Reshaping a minibinder for HypA

The target is the bacterial hydrogenase maturation nickel metallochaperone HypA.

Target sequence: MHELSLVLDVIRQVEALARQRGAQRVTSIKLRLGPHAHLSASHLRDLFPLIARGTMAEGARVDIDVRVDPDDPYAHDVLLESVEMEL

Starting minibinder: QEEEEIEGGRLTIRIEIRISSAAARAKKSKEEARREFLYLLRFVLEPFAAGKISASEFIMLVLEVIEEYREALRAQ

The two are predicted to dock like this:
């Protein structure tokens, strides 16, 4: 549903983190999708490389952990869990 | 929040930042949906105008922007 706007928000967040640390590139990103986030991991994977082109996250590996546990306190959310970068 | 130390020129940050909430997306007003549509459309237009994305990539992205807007309007 909102995969494009989500990818934009992720890229903004990881670029902000990279700038705060003086990094040159973002190389890896890990997201967690709650079971009720109502987003498609496959769609996110398709969009990310296109939107990331020309940004600090261009070429970054994107790992999406699709949670199935309904008791997850973040069951309705998408979380940014880790960012790897080159300084 | 929790962070890992760095070795050499590589830094890994472990965090828990909420990027999106299904509840927040369901609460968008028609005015918010319109503002987001215009924002996303501009975001796609600028790299196309600068020659950074192809015409076919631009068309695909514009269709995505339109679809997100249509879905936001239906949720109302």
């Amino acid at each position: 549903m909102h995969e494009l706007s989500l990818v934009l928000d992720v890229i903004r967040q990881v670029e902000a983190l990279a700038r705060q640390r003086g990094a040159q590139r973002v190389t890896s990103i890990k997201l967690r999708l709650g079971p009720h986030a109502h987003l498609s991991a496959s769609h996110l994977r398709d969009l990310f490389p296109l939107i990331a082109r020309g940004t600090m996250a261009e070429g970054a590996r994107v790992d999406i952990d699709v949670r199935v546990d309904p008791d997850d306190p973040y069951a309705h959310d998408v979380l940014l869990e880790s960012v790897e970068m080159e300084l | 929040q929790e962070e890992e130390e760095i070795e050499g020129g590589r830094l890994t940050i472990r965090i828990e930042i909420r990027i999106s909430s299904a509840a927040a997306r369901a609460k968008k007003s028609k005015e918010e949906a319109r503002r987001e549509f215009l924002y996303l459309l501009r975001f796609v237009l600028e790299p196309f105008a600068a020659g950074k994305i192809s015409a076919s990539e631009f068309i695909m992205l514009v269709l995505e922007v339109i679809e997100e807007y249509r879905e936001a309007l239906r949720a109302q």

Nothing here was measured: every structure and every effect on binding is a model's prediction.

With I17F/E68F, predicted binding comes out weaker than for the starting design, our first incumbent. The binder's E68, in its third helix, hydrogen-bonds to the backbone of target E3, L4 and S5. Phenylalanine cannot do that and only grazes target H2. On the binder's third strand, F17 keeps its backbone bond to target L80 but loses the side-chain packing there. Either loss could matter.

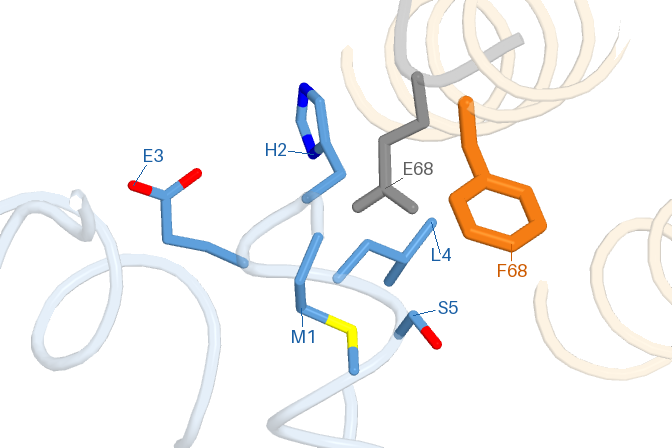
E68F beside target M1 through S5, with the old side chain in gray, the new one in orange and target residues in blue. Here and below, any dashes link polar atoms that lie close in one sampled model; the description keeps to bonds found in a majority of the models.

I15L/I17L/L40N/E71H is expected to improve binding. The binder's loop residue L15 now touches target S82 as well as L80, while its L17 keeps isoleucine's contacts. In the second helix, N40 adds a hydrogen bond to target S5, whose hydroxyl suits an amide partner. H71 rests against target H2 where glutamate met M1. The credit cannot be divided, and all four substitutions enter the new incumbent.

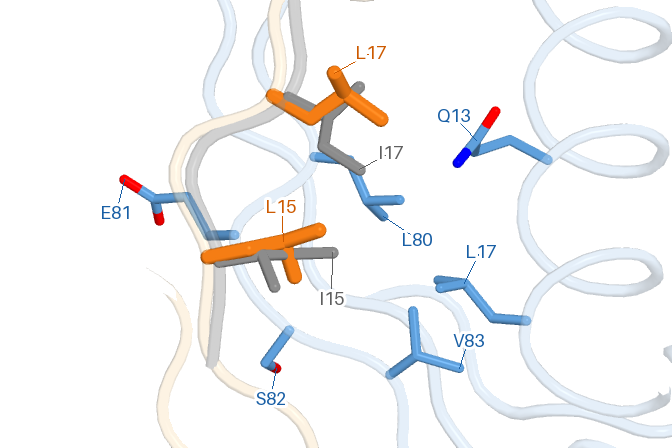
I17L and I15L with target Q13, L17 and L80 through V83.

For the L15Y/S21Y/R25V/E64Y mutant, predicted affinity falls sharply relative to the incumbent. Y21 finds hydrogen bonds to target S5 and D9, but neighboring binder S20 loses its backbone pairing with target V78, so the ring may disturb the strand. Y15 trades target S82 for L17. V25 gives up arginine's hydrogen bond to the target's A37 backbone, and Y64 merely leans against target H43, which glutamate hydrogen-bonded.

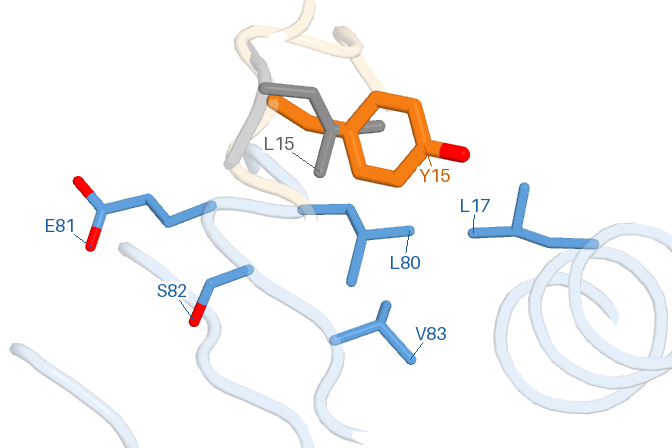
L15Y with target L17 and L80 through V83.

Next is E36K/Y39A, and computed affinity worsens. In the binder's second helix, K36 replaces an acid near target D9 with a salt bridge, but it brings positive charge close to target R12 and drops a hydrogen bond to S5. Position 39 only brushes R12 before and after. The new repulsion or the missing tyrosine bulk may outweigh the bridge.

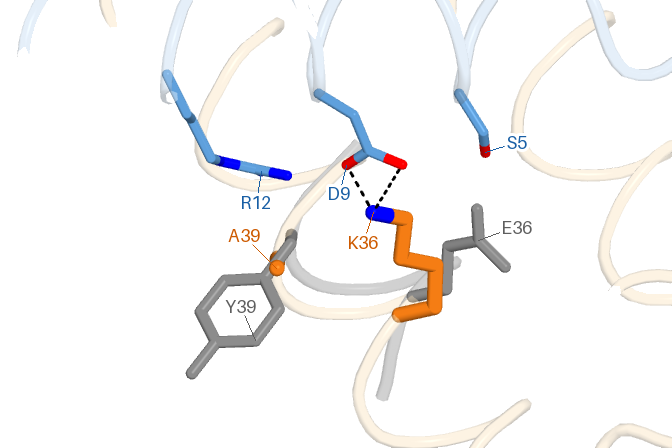
E36K and Y39A with target S5, D9 and R12.

With I13L/L61I/E64M, modelled binding comes out much weaker than for the incumbent. On the binder's second strand, L13 shifts from target M85 to R21, while I61 still meets target I51. M64 gains nonpolar contact with target L47 but forfeits the hydrogen bond to H43, which may be a poor exchange.

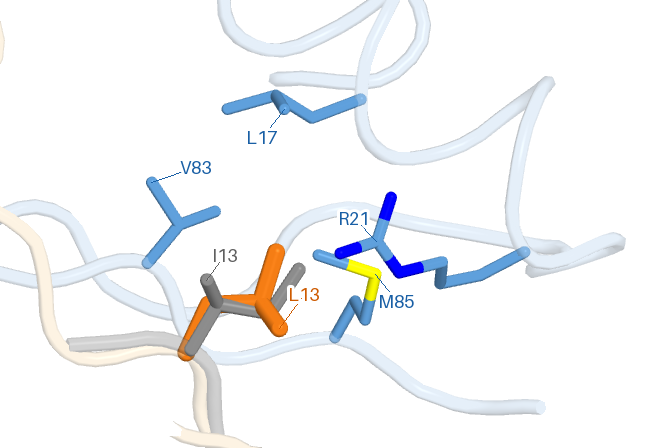
I13L with target L17, R21, V83 and M85.

R14K/K52Q/E57P/E64M is expected to weaken binding greatly. K14 and Q52 change little at the interface. P57 removes a salt bridge to target R53 and contact with L50, and proline, lacking a backbone NH, may also strain the binder's third helix. M64 again cannot keep the bond to target H43.

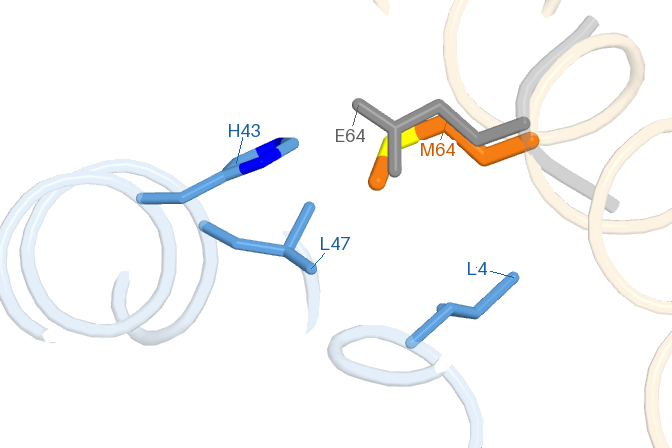
E64M with target L4, H43 and L47.

For the F43W/K52E mutant, predicted affinity stays about level. Tryptophan in the binder's second helix reaches beyond target L8 to I51 and T55, with no clear net benefit. The binder's loop residue 52 keeps its bond to target R53 despite the charge reversal, as befits a bond made through the backbone. The incumbent stays.

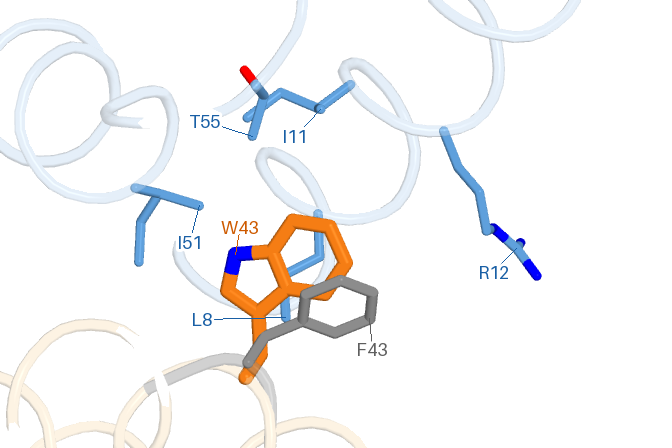
F43W with target L8, I11, R12, I51 and T55.

Then comes E2I/L17A/A22V/N40D, and computed affinity worsens markedly. I2 abandons a salt bridge to target R21. A17 keeps its backbone bond but is too short to reach the side chains of target Q13 and L80. V22 adds contact with target A37, H38 and H76, and D40 still bonds to S5, but these apparently do not compensate.

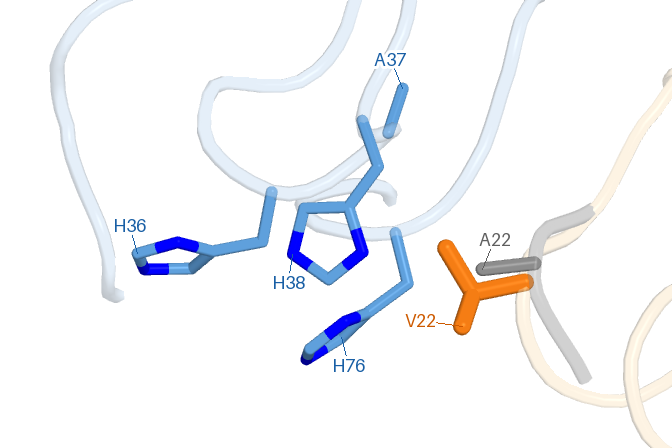
A22V with target H36, A37, H38 and H76.

With F43L/E64S, predicted binding comes out far weaker than for the incumbent. L43 holds on to target L8 and adds I11, whereas the short S64 no longer bonds to target H43. Farther away, binder A22 loses its backbone bond to target H76 and binder E36 its bond to S5, suggesting a wider shift in the fit.

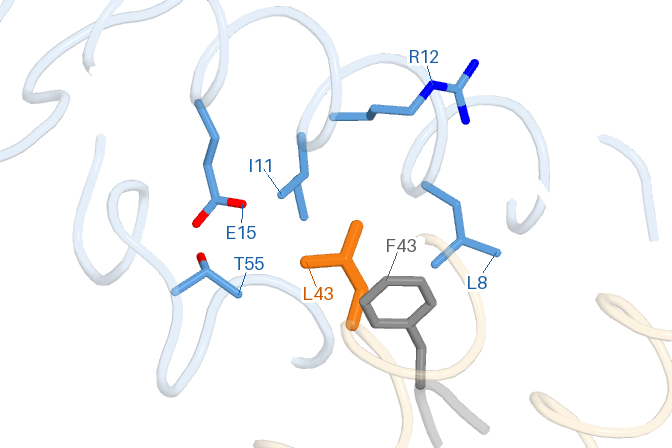
F43L with target L8, I11, R12, E15 and T55.

S20A/P47R is expected to improve binding. On the binder's third strand, A20 retains the backbone bond and packing with target V78, a nonpolar neighbor that suits a methyl group. Proline 47 had no lasting contact, but arginine reaches the backbone of target R53, and removing proline may also steady the second helix. Binder S21 gains a hydrogen bond to target D77. Both substitutions join the incumbent.

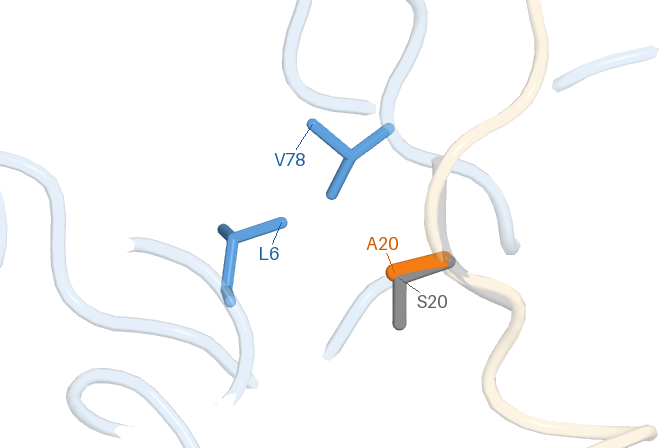
S20A with target L6 and V78.

For the E16L/S29T/E64Q mutant, modelled affinity is essentially unchanged, and the incumbent stands. The binder's loop positions 16 and 29 have little or no contact with the target. Q64 preserves the hydrogen bond to target H43, which suggests that a polar group at this reach matters more than a negative charge.

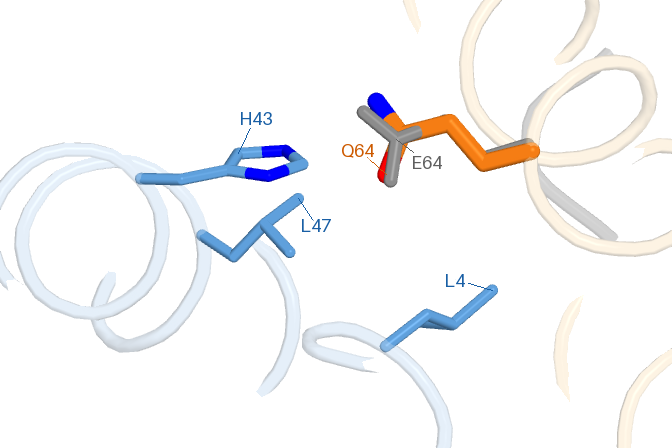
E64Q with target L4, H43 and L47.

G9W/L11E/V65F follows, and computed affinity worsens steeply. W9 keeps just the backbone bond to target L87 that glycine made. On the second strand, E11 forms a salt bridge with target R21 but gives up nonpolar packing against R21 and M85. F65 extends from target L4 to L8, and its bulk may displace binder E64, which loses its bond to target H43.

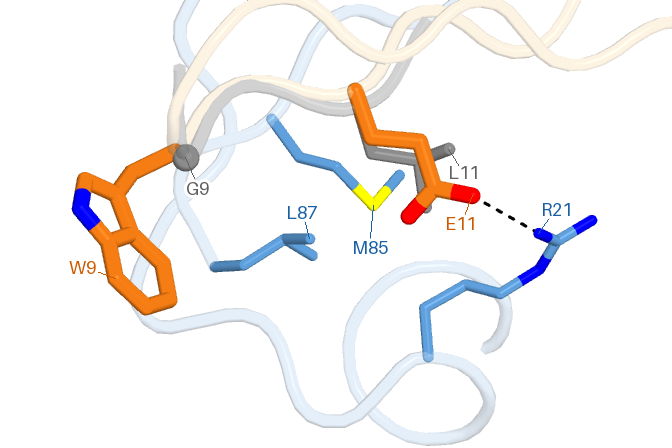
L11E and G9W with target R21, M85 and L87.

With T12I/A20F/E57Q, predicted binding comes out weaker than for the incumbent. I12 touches target E84 as threonine did. F20 spreads to target H2, A37 and L39, while binder R25 loses its bond to the A37 backbone, possibly through crowding. Q57 reduces the salt bridge with target R53 to a neutral hydrogen bond, another plausible cost.

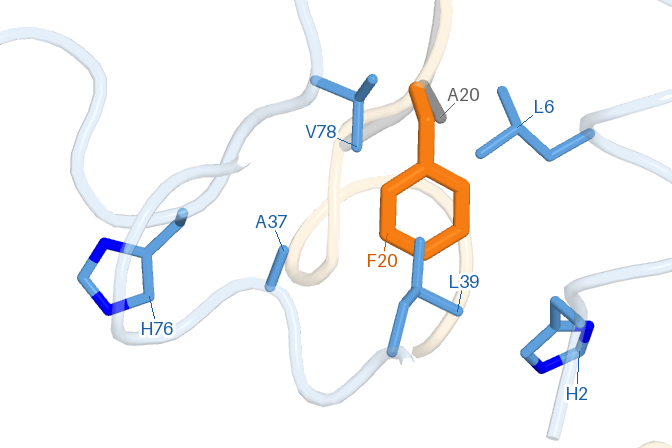
A20F with target H2, L6, A37, L39, H76 and V78.

R25Y/E36R/F43S is expected to improve binding. Y25, in the binder's first helix, stays against target H2 but drops the bond to A37. R36 forms a salt bridge with target D9, without the close approach to R12 seen for lysine. S43 still touches target L8, and as it withdraws from I51, binder R47 bonds to that residue's backbone. Better charge matching may help, though no substitution is isolated. All three enter the incumbent.

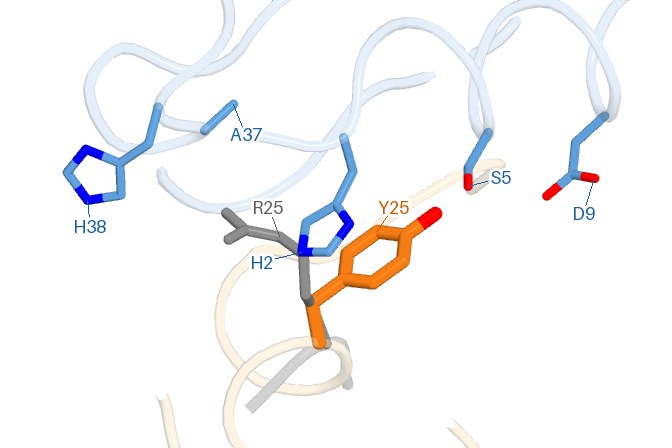
R25Y with target H2, S5, D9, A37 and H38.

For the I19K/R36Q/I53S/V65P mutant, predicted affinity falls a long way. Binder I19 sat among target L6, V10, Q13 and L80. Lysine leaves this largely nonpolar site for target D77, and the backbone bond to target L80 passes from binder L17 to R18, suggesting that the strand slips. Q36 also loses the bridge to target D9. S53 has little contact, and P65 still meets target L4 but may bend the third helix.

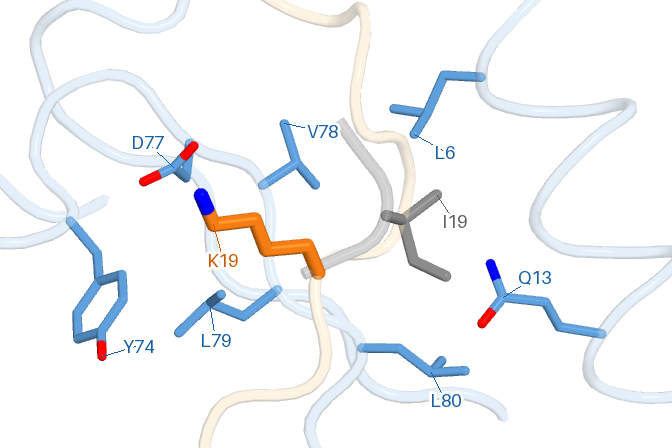
I19K with target L6, Q13, Y74 and D77 through L80.

Next is E4M/T12Y/E64Y/E68Y, and computed affinity worsens considerably. M4 loses a salt bridge to target R21, though binder E3 picks one up, and Y12 moves from target E84 to S82. Y64 and Y68 both make contact near the target's N-terminus but surrender the hydrogen bonds to H43 and S5. Ring packing seems a poor replacement for those bonds.

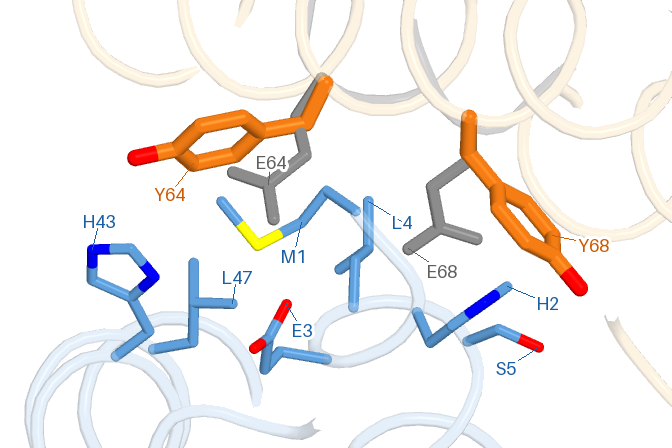
E64Y and E68Y with target M1 through S5, H43 and L47.

With R10S/Y25F/N40S, modelled binding comes out weaker than for the incumbent. On the second strand, S10 gains hydrogen bonds to target E84 and the M85 backbone. F25, however, no longer holds steady contact with target H2, and the shorter S40 loses its bond to target S5 and most of its contact with L8. Those losses probably outweigh the gains.

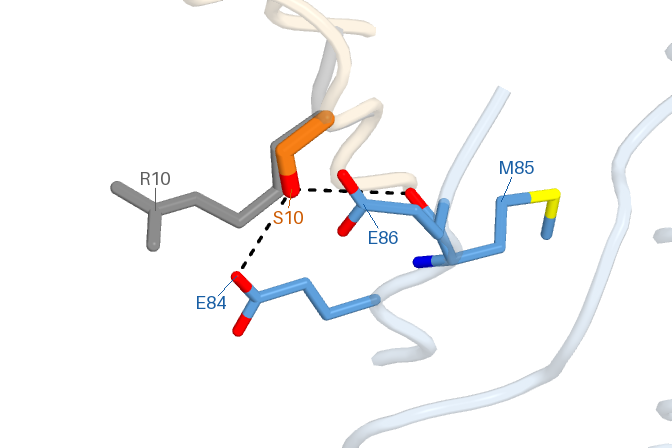
R10S with target E84, M85 and E86.

L17E/A20E/Y25Q is expected to weaken binding drastically. The model cannot place this mutant on the target with confidence, so its contacts are unknown. In the incumbent, binder L17 and A20 lie against target L80 and V78, and Y25 meets H2. Putting acids against those nonpolar strand residues is a plausible cause.

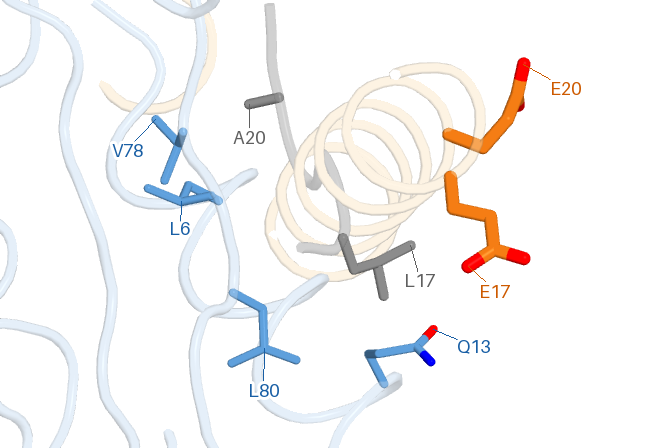
A20E and L17E laid onto the incumbent's pose, with target L6, Q13, V78 and L80.

For the Y25L/E68D mutant, predicted affinity falls sharply. L25 still touches target H2. D68 hydrogen-bonds to target H2 and S5 but, being one methylene shorter than glutamate, misses the S5 backbone. Lost reach may contribute, though these modest contact changes do not fully explain so large a drop.

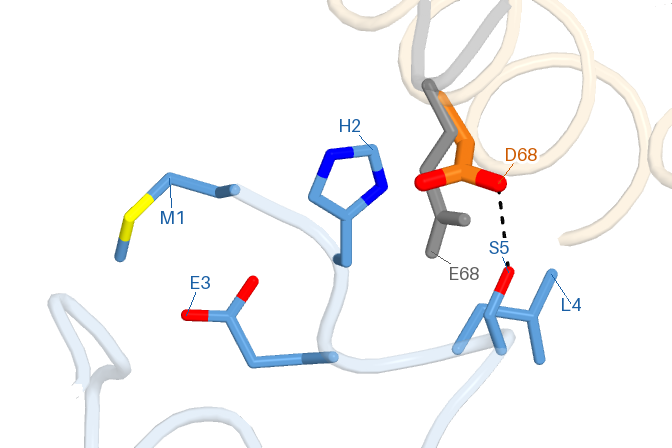
E68D with target M1 through S5.

The best design overall carries I15L/I17L/S20A/R25Y/E36R/L40N/F43S/P47R/E71H. It is predicted to bind far better than the start, with a confidently modelled interface.

Final sequence: QEEEEIEGGRLTIRLELRIASAAAYAKKSKEEARRRFLYNLRSVLERFAAGKISASEFIMLVLEVIEEYRHALRAQ

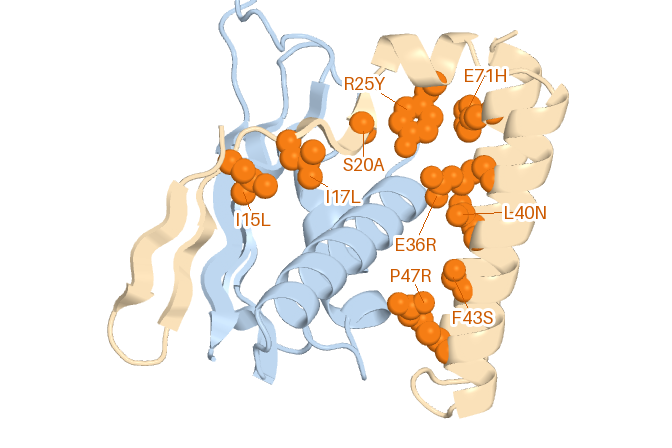
The final complex, with HypA in pale blue, the binder in pale orange and side chains that differ from the start as orange spheres.

The predictions favor a binder that pairs its backbone with the target from H76 to L87 and lines that stretch with aliphatic side chains. Binder L11 and I13 cover target M85 and R21, L15 and L17 meet target L80, I19 fills the site by target L6 and V10, and a small A20 sits against target V78. Acids at binder positions 2 and 4 complement target R21, and binder R18 pairs with target D77.

Along the binder's helices, the predictions favor polar groups with the right reach: E68 and N40 for target S5, glutamate or glutamine at 64 for target H43, R36 for target D9, E57 for target R53, and R47 for the backbone near target I51. Tyrosine is the favored occupant of position 25, beside target H2, while position 43 does not need a ring.

Because substitutions always came in groups, the warnings are patterns rather than isolated effects. The predictions disfavor charges at binder positions 11, 17, 19 and 20, bulky rings at 15, 17, 20 and 21, proline in the third helix, and shortening 64 or 68 or trading their hydrogen bonds for packing alone.